Side-chain changes in a nanobody designed against an anti-anti-sigma factor

The target was an anti-anti-sigma regulatory factor from Sphingomonadales, or possibly one domain of it. The site comprised its N-terminal strand, a neighbouring helix and an acidic patch where another strand ran into a loop. All structures and binding outcomes described here were computed, and none was measured.

Target sequence: MDMIILPPVIDRTTASALLSQLDQAISGKNDVVVEGRDVTRIGQAGLQLLLSAQLTAASRGVAMTVHASHAMQAAADLTGLTQTFSWVGDSHDQ

Starting nanobody (VHH, 123 residues): EVQLVESGGGLVKPGGSLRLSCAASGRTSSINIMAWFRQAPGKEREFVSAISRIGSTAYADSVKGRFTISRDNAKNSLYLQMNSLRAEDTAVYYCAARRPLSYRLIASSFAYWGQGTLVTVSS

Residues were numbered sequentially along each chain, without an antibody scheme. In the starting model, binder CDR3 residues Y103 and L105 paired with the backbone of target I5 and M3, while binder R104 reached target D2 and the helix. CDR2 lay against target D38. Every change was made in the binder, and each variant was compared with the parent sequence, meaning the best design up to that point.

Variant 1. I33D+A58V altered a CDR1 residue that rested on target I5 and a CDR2 residue that only grazed target M3 and I5. The pair was predicted to be advantageous and was carried forward. V58 packed against target M3, I5 and E35, the backbone of binder T57 gained a hydrogen bond to target R37, and D33 largely withdrew from target I5. Valine probably filled space that alanine had left open, although the changes were not tested separately.

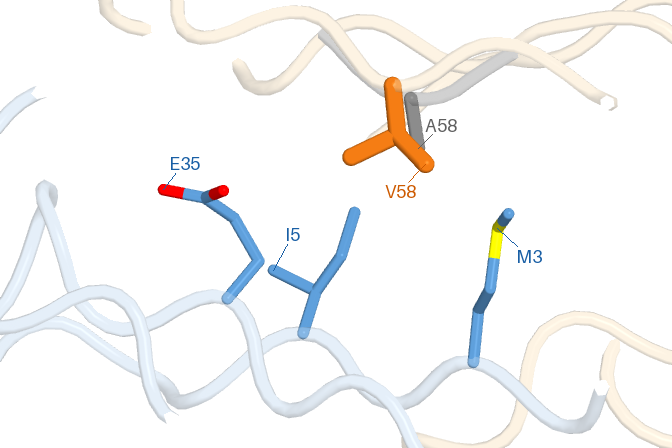
A58V beside target M3, I5 and E35, with the old side chain in gray, the new one in orange and target residues in blue. Each close-up shows one of several predicted models, with close polar atoms joined by dashes; the description keeps to bonds found in a majority of the models.

Variant 2. In I54H+S56R+Y103S, both CDR2 residues had contacted target D38, and Y103 had lain against target P7, T14 and L18. This variant was predicted to bind much worse. It could not be placed reliably on the target. Loss of the aromatic ring from a largely nonpolar surface was a plausible cause, but the CDR2 changes may have contributed.

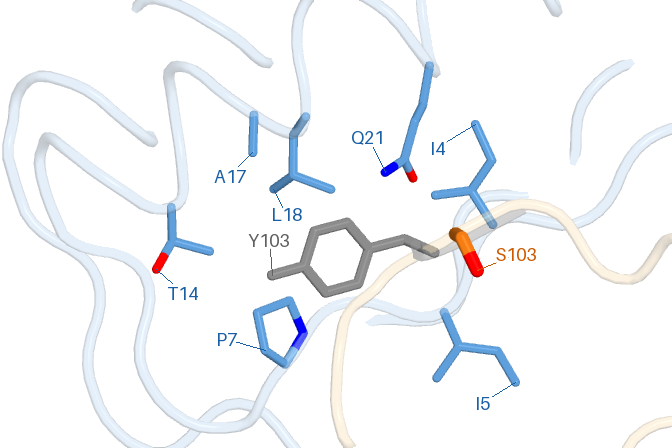
Y103S among target I5, P7, T14, L18 and Q21.

Variant 3. S52N+I106N replaced a serine hydrogen-bonded to target D38 and a CDR3 isoleucine in marginal contact with target D2. The combination was predicted to be severely damaging, and no dependable complex emerged. Asparagine can also donate hydrogen bonds, but its extra bulk may have fitted poorly at position 52.

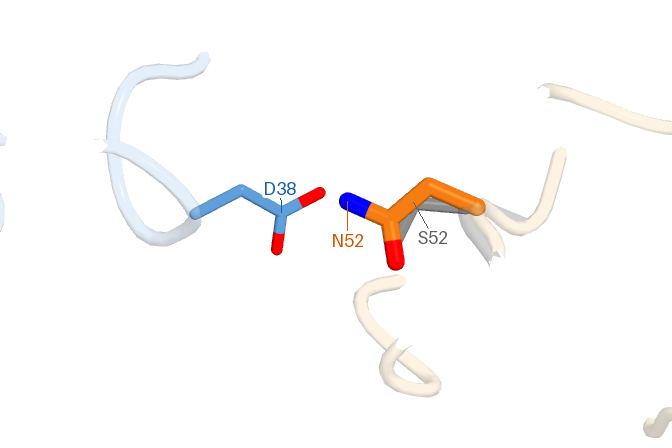
S52N near target D38, with the variant overlaid on the parent pose.

Variant 4. S56E+Y103F changed another hydrogen-bond partner of target D38 and removed the hydroxyl from the ring lying on target P7, T14 and L18. Much worse binding was predicted. E56 formed a salt bridge with target R37 but sat close to the acidic target residues E35 and D38, where repulsion may have outweighed that gain. F103 kept the tyrosine's contacts and added target A17, while binder L101 lost target T13.

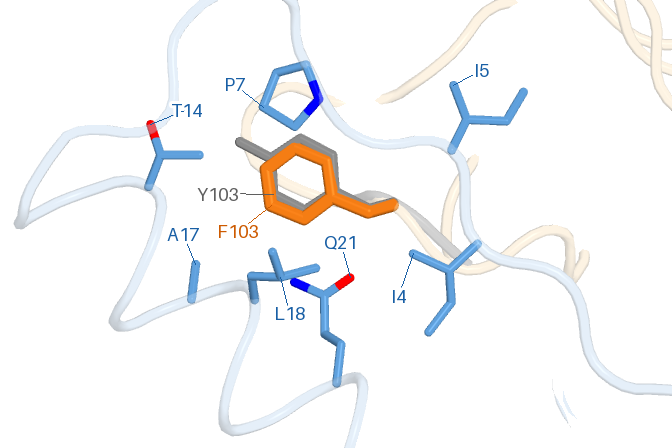
Y103F with target P7, T14, A17, L18 and Q21.

Variant 5. Y103T+R104K+I106P altered the same ring, the isoleucine near target D2, and an arginine that formed a salt bridge with target D2 and lay along target I4, Q21, Q24 and A25. These changes were predicted to be highly damaging. The binding mode was too uncertain to assign contacts. Threonine offers less surface, lysine lacks the guanidinium group and proline constrains the backbone, so any of them could have been responsible.

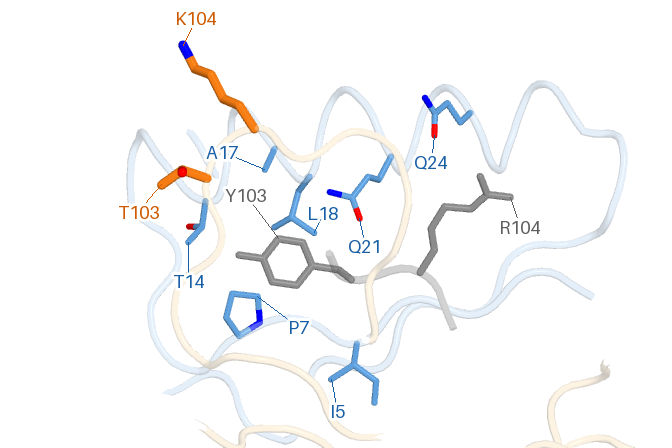
Y103T+R104K overlaid on the parent pose, near target I5, P7, L18, Q21 and Q24.

Variant 6. S52R+I54Y enlarged two CDR2 residues that met target D38, through a hydrogen bond and packing respectively. The variant was predicted to bind worse. R52 made a salt bridge with target D38 and hydrogen bonds to the backbone of target I5 and L6, but Y54 found no lasting partner and binder T57 lost its bond to target R37. Accommodating the larger residues may have unseated the loop.

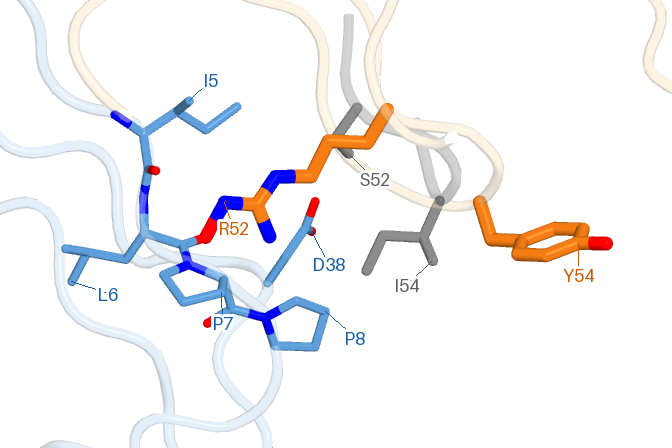
S52R+I54Y beside target I5, L6, P7, P8 and D38.

Variant 7. R99G+S102R involved two CDR3 residues, of which R99 had no persistent target contact and S102 only brushed target Q21. Better binding was predicted, and this variant became the parent sequence. Neither new residue engaged the target more closely, but binder Y103 gained packing against target A17 and Q21, while binder L101 lost target T13. Direct contacts at the changed positions did not explain the gain, which may have reflected a shift in loop shape.

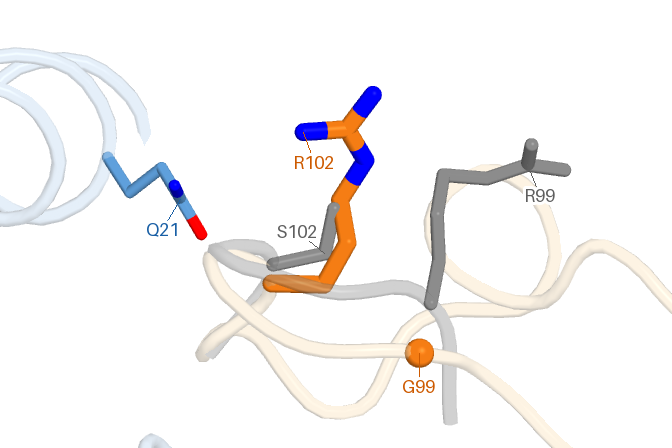
R99G+S102R with target Q21.

Variant 8. S52V+V58G removed the hydroxyl bonded to target D38 and the side chain covering target M3, I5 and E35. The prediction was for far worse binding. V52 packed against target I5, but G58 scarcely reached the strand and binder framework residue F47 lost target M3. New contacts from binder S56 to target D38 and binder D61 to target M1 apparently could not offset the lost packing and hydrogen bond.

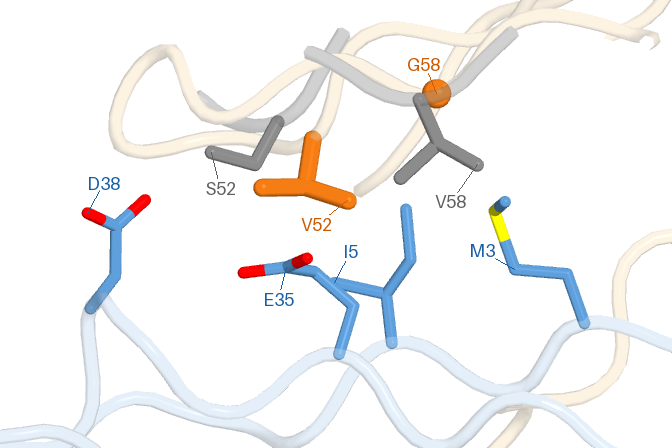
S52V+V58G near target M3, I5, E35 and D38.

Variant 9. In S56N+Y103F+I106L, the original residues had respectively bonded to target D38, packed against target P7, A17, L18 and Q21, and grazed target D2. The set was predicted to be damaging. All three replacements kept those contacts, although the backbone of binder R104 lost its hydrogen bond to target Q21. The contacts thus explained little. Both variants containing Y103F had fared poorly, suggesting a role for the hydroxyl without isolating it.

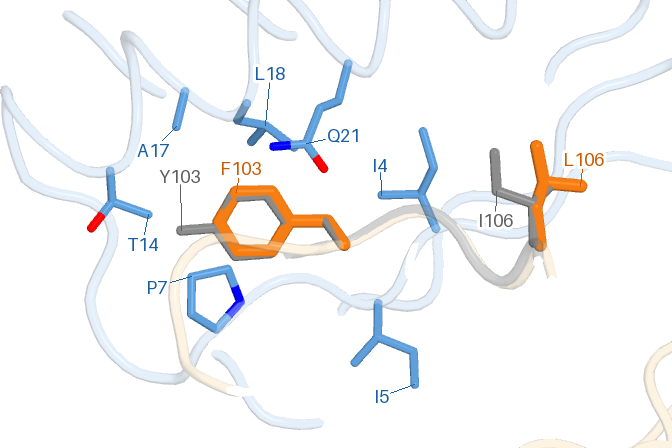
Y103F+I106L with target I5, P7, A17, L18 and Q21.

Variant 10. L101R+R104N replaced a leucine resting on target T14 and A17 and the arginine spanning target D2, I4 and the helix. It was predicted to bind far worse than the parent sequence. No trustworthy arrangement of the complex was obtained. Short, neutral asparagine could not supply the salt bridge, and a charge at position 101 may have suited the helix surface poorly.

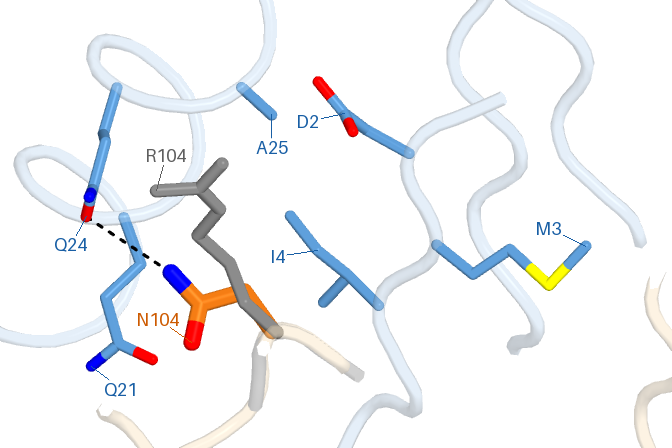
R104N beside target D2, I4, Q21, Q24 and A25.

Variant 11. Y103N+L105I changed both residues that paired with the target backbone. Their side chains had also packed, Y103 against target P7 and the helix, and L105 against target M3 and I5. The effect was predicted to be strongly damaging, and the binder's placement became uncertain. Polar asparagine was probably a poor substitute for the ring, which left the effect of isoleucine unresolved.

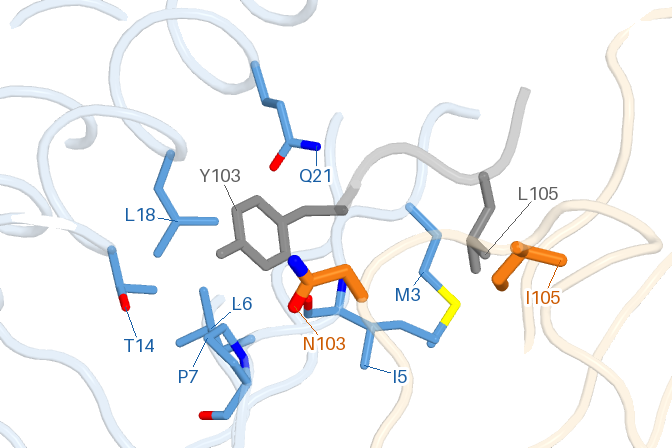
Y103N+L105I among target M3, I5, P7, L18 and Q21.

Variant 12. Y103D+L105V put an acid in place of the ring on target P7 and the helix, and shortened the side chain over target M3 and I5. Binding was again predicted to be much worse, with no well-defined complex. Both changes reduced nonpolar surface, and burying a carboxylate near target L18 would probably have been costly.

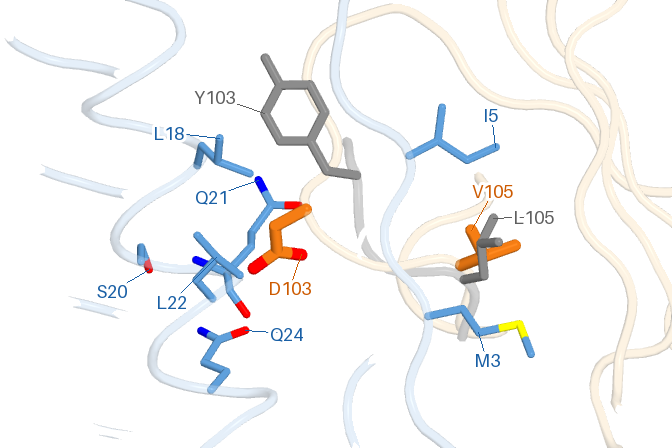
Y103D+L105V overlaid on the parent pose, near target M3, I5, L18 and Q21.

Variant 13. T57W+L105Y introduced aromatic residues where T57 had bonded through its backbone to target R37 and L105 had covered target M3 and I5. The pair was predicted to be very damaging. The model gave no reliable contacts, but either ring may have been too bulky, with tyrosine perhaps disturbing the backbone pairing.

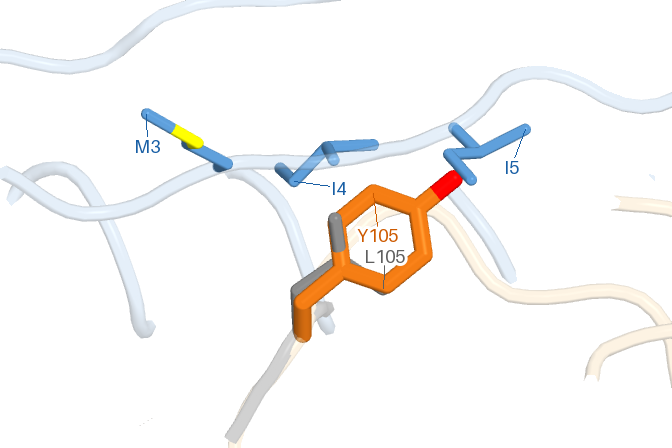
L105Y overlaid on the parent pose, beside target M3, I4 and I5.

Variant 14. V58I+R104M enlarged the valine on target M3, I5 and E35 and replaced the arginine bonded to target D2 and Q24. Substantially worse binding was predicted. Both new residues retained their packing partners, but M104 lacked the salt bridge to target D2 and the hydrogen bond to target Q24. Binder Y103 also lost target A17, while binder D33 gained target I5. The missing polar interactions were the likeliest cause, although a cost from V58I could not be excluded.

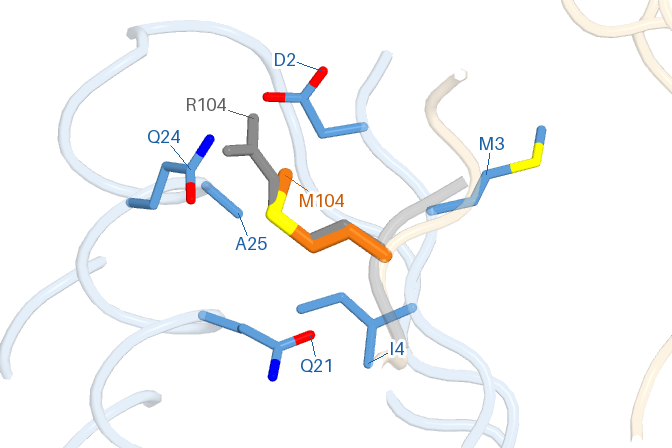
R104M with target D2, I4, Q21, Q24 and A25.

Variant 15. N32S+S52G+R98L removed the serine side chain bonded to target D38 and changed residues in CDR1 and CDR3 that had no stable target contact. The changes were predicted to be advantageous and were retained. G52 and L98 made only light contact, but the backbones of binder R53 and I54 now hydrogen-bonded to target D38, and binder D33 packed against target I5. Glycine may have let CDR2 close around the carboxylate, though its share of the gain was not isolated.

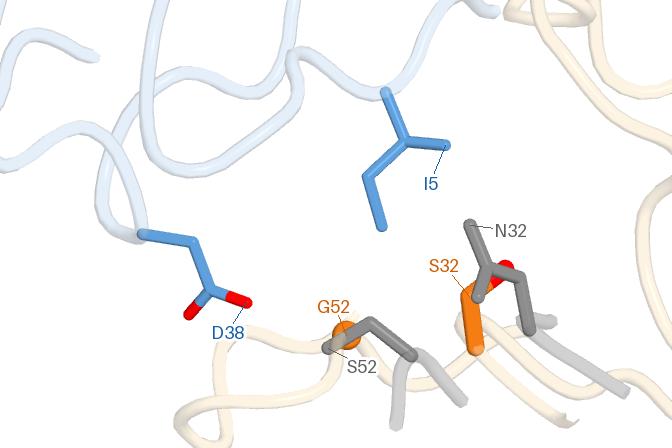
N32S+S52G with target I5 and D38.

Variant 16. L101H+Y103I replaced the leucine then lying on target T13 and T14 and the ring covering target P7, T14, A17, L18 and Q21. This variant was predicted to bind considerably worse. H101 kept its backbone bond to target Q21 but lost its packing. I103 preserved the strand pairing and lay against target I4, L18, Q21 and L22, while binder R104 lost its backbone bond to target Q21. Uncovering target P7 and the start of the helix probably outweighed the new contacts.

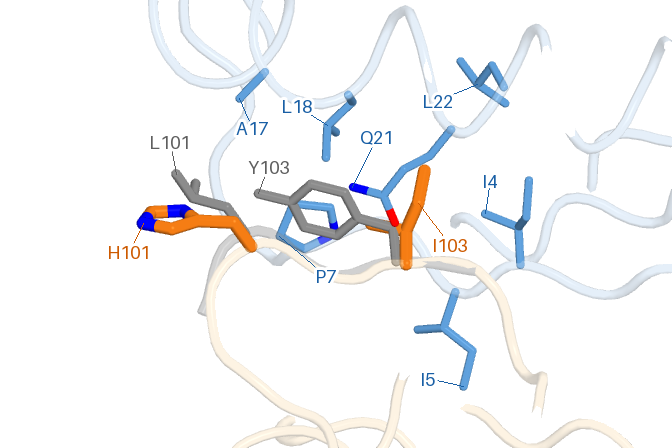
L101H+Y103I among target I4, P7, A17, L18, Q21 and L22.

Variant 17. G52K+R102S+R104L changed the glycine just reaching target I5 and D38, restored serine at a marginal contact with target Q21, and replaced the arginine paired with target D2. The combination was predicted to be severely damaging. K52 formed a salt bridge with target D38 and bonded to the backbone of target L6, but binder R53 lost its bond to target D38, and binder D33 and F47 lost packing. L104 still touched target I4, Q24 and A25, without the salt bridge. Crowding in CDR2 and the missing charge at position 104 may both have contributed.

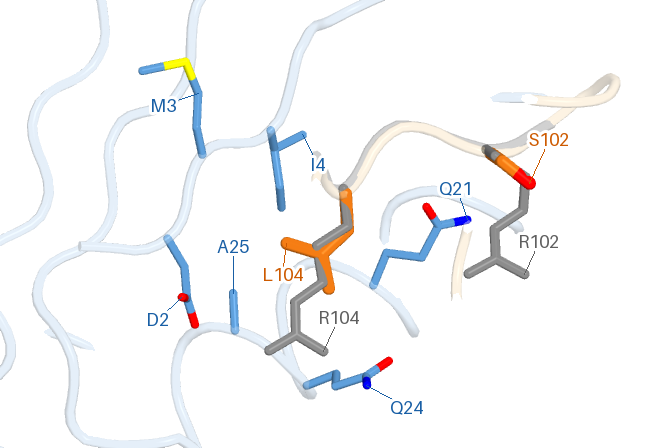
R102S+R104L beside target D2, I4, Q21, Q24 and A25.

The best design was variant 15, which carried N32S+I33D+S52G+A58V+R98L+R99G+S102R. It was predicted to bind far better than the starting nanobody, and its interface was modelled with confidence.

Final sequence: EVQLVESGGGLVKPGGSLRLSCAASGRTSSISDMAWFRQAPGKEREFVSAIGRIGSTVYADSVKGRFTISRDNAKNSLYLQMNSLRAEDTAVYYCAALGPLRYRLIASSFAYWGQGTLVTVSS

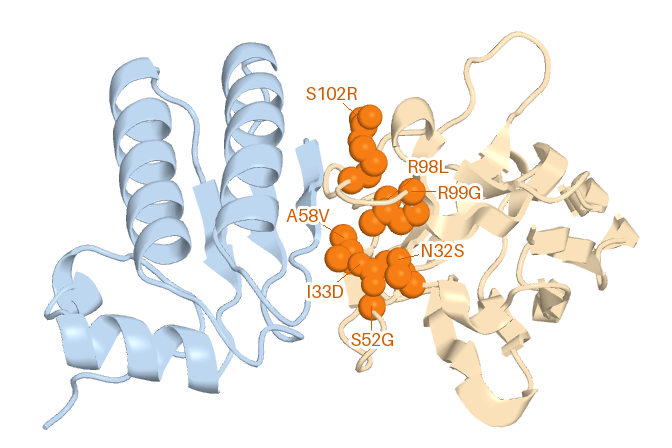
The whole final complex, with the target in pale blue, the binder in pale orange and side chains that differ from the start as orange spheres.

Overall, the predictions favored a CDR3 that paired with the backbone of target M3 and I5 while covering the adjacent helix. The preferred binder residues were leucine at 101 against target T13 and T14, tyrosine at 103 between target P7 and the helix, arginine at 104 for both packing and a salt bridge to target D2, and leucine at 105 over target M3 and I5. Every variant that altered one of these was predicted to bind worse, even with conservative replacements, although no change was tested alone.

In CDR2, the predictions favored valine at 58 beside target M3 and E35, glycine at 52, and serine at 56, with target D38 held by that serine and the backbone of binder residues 53 to 56. They argued against anything larger than serine at 52, even when it formed a salt bridge, and against an acid at 56, the loss of the side chain at 58, a nonaromatic residue at 103 or a neutral one at 104.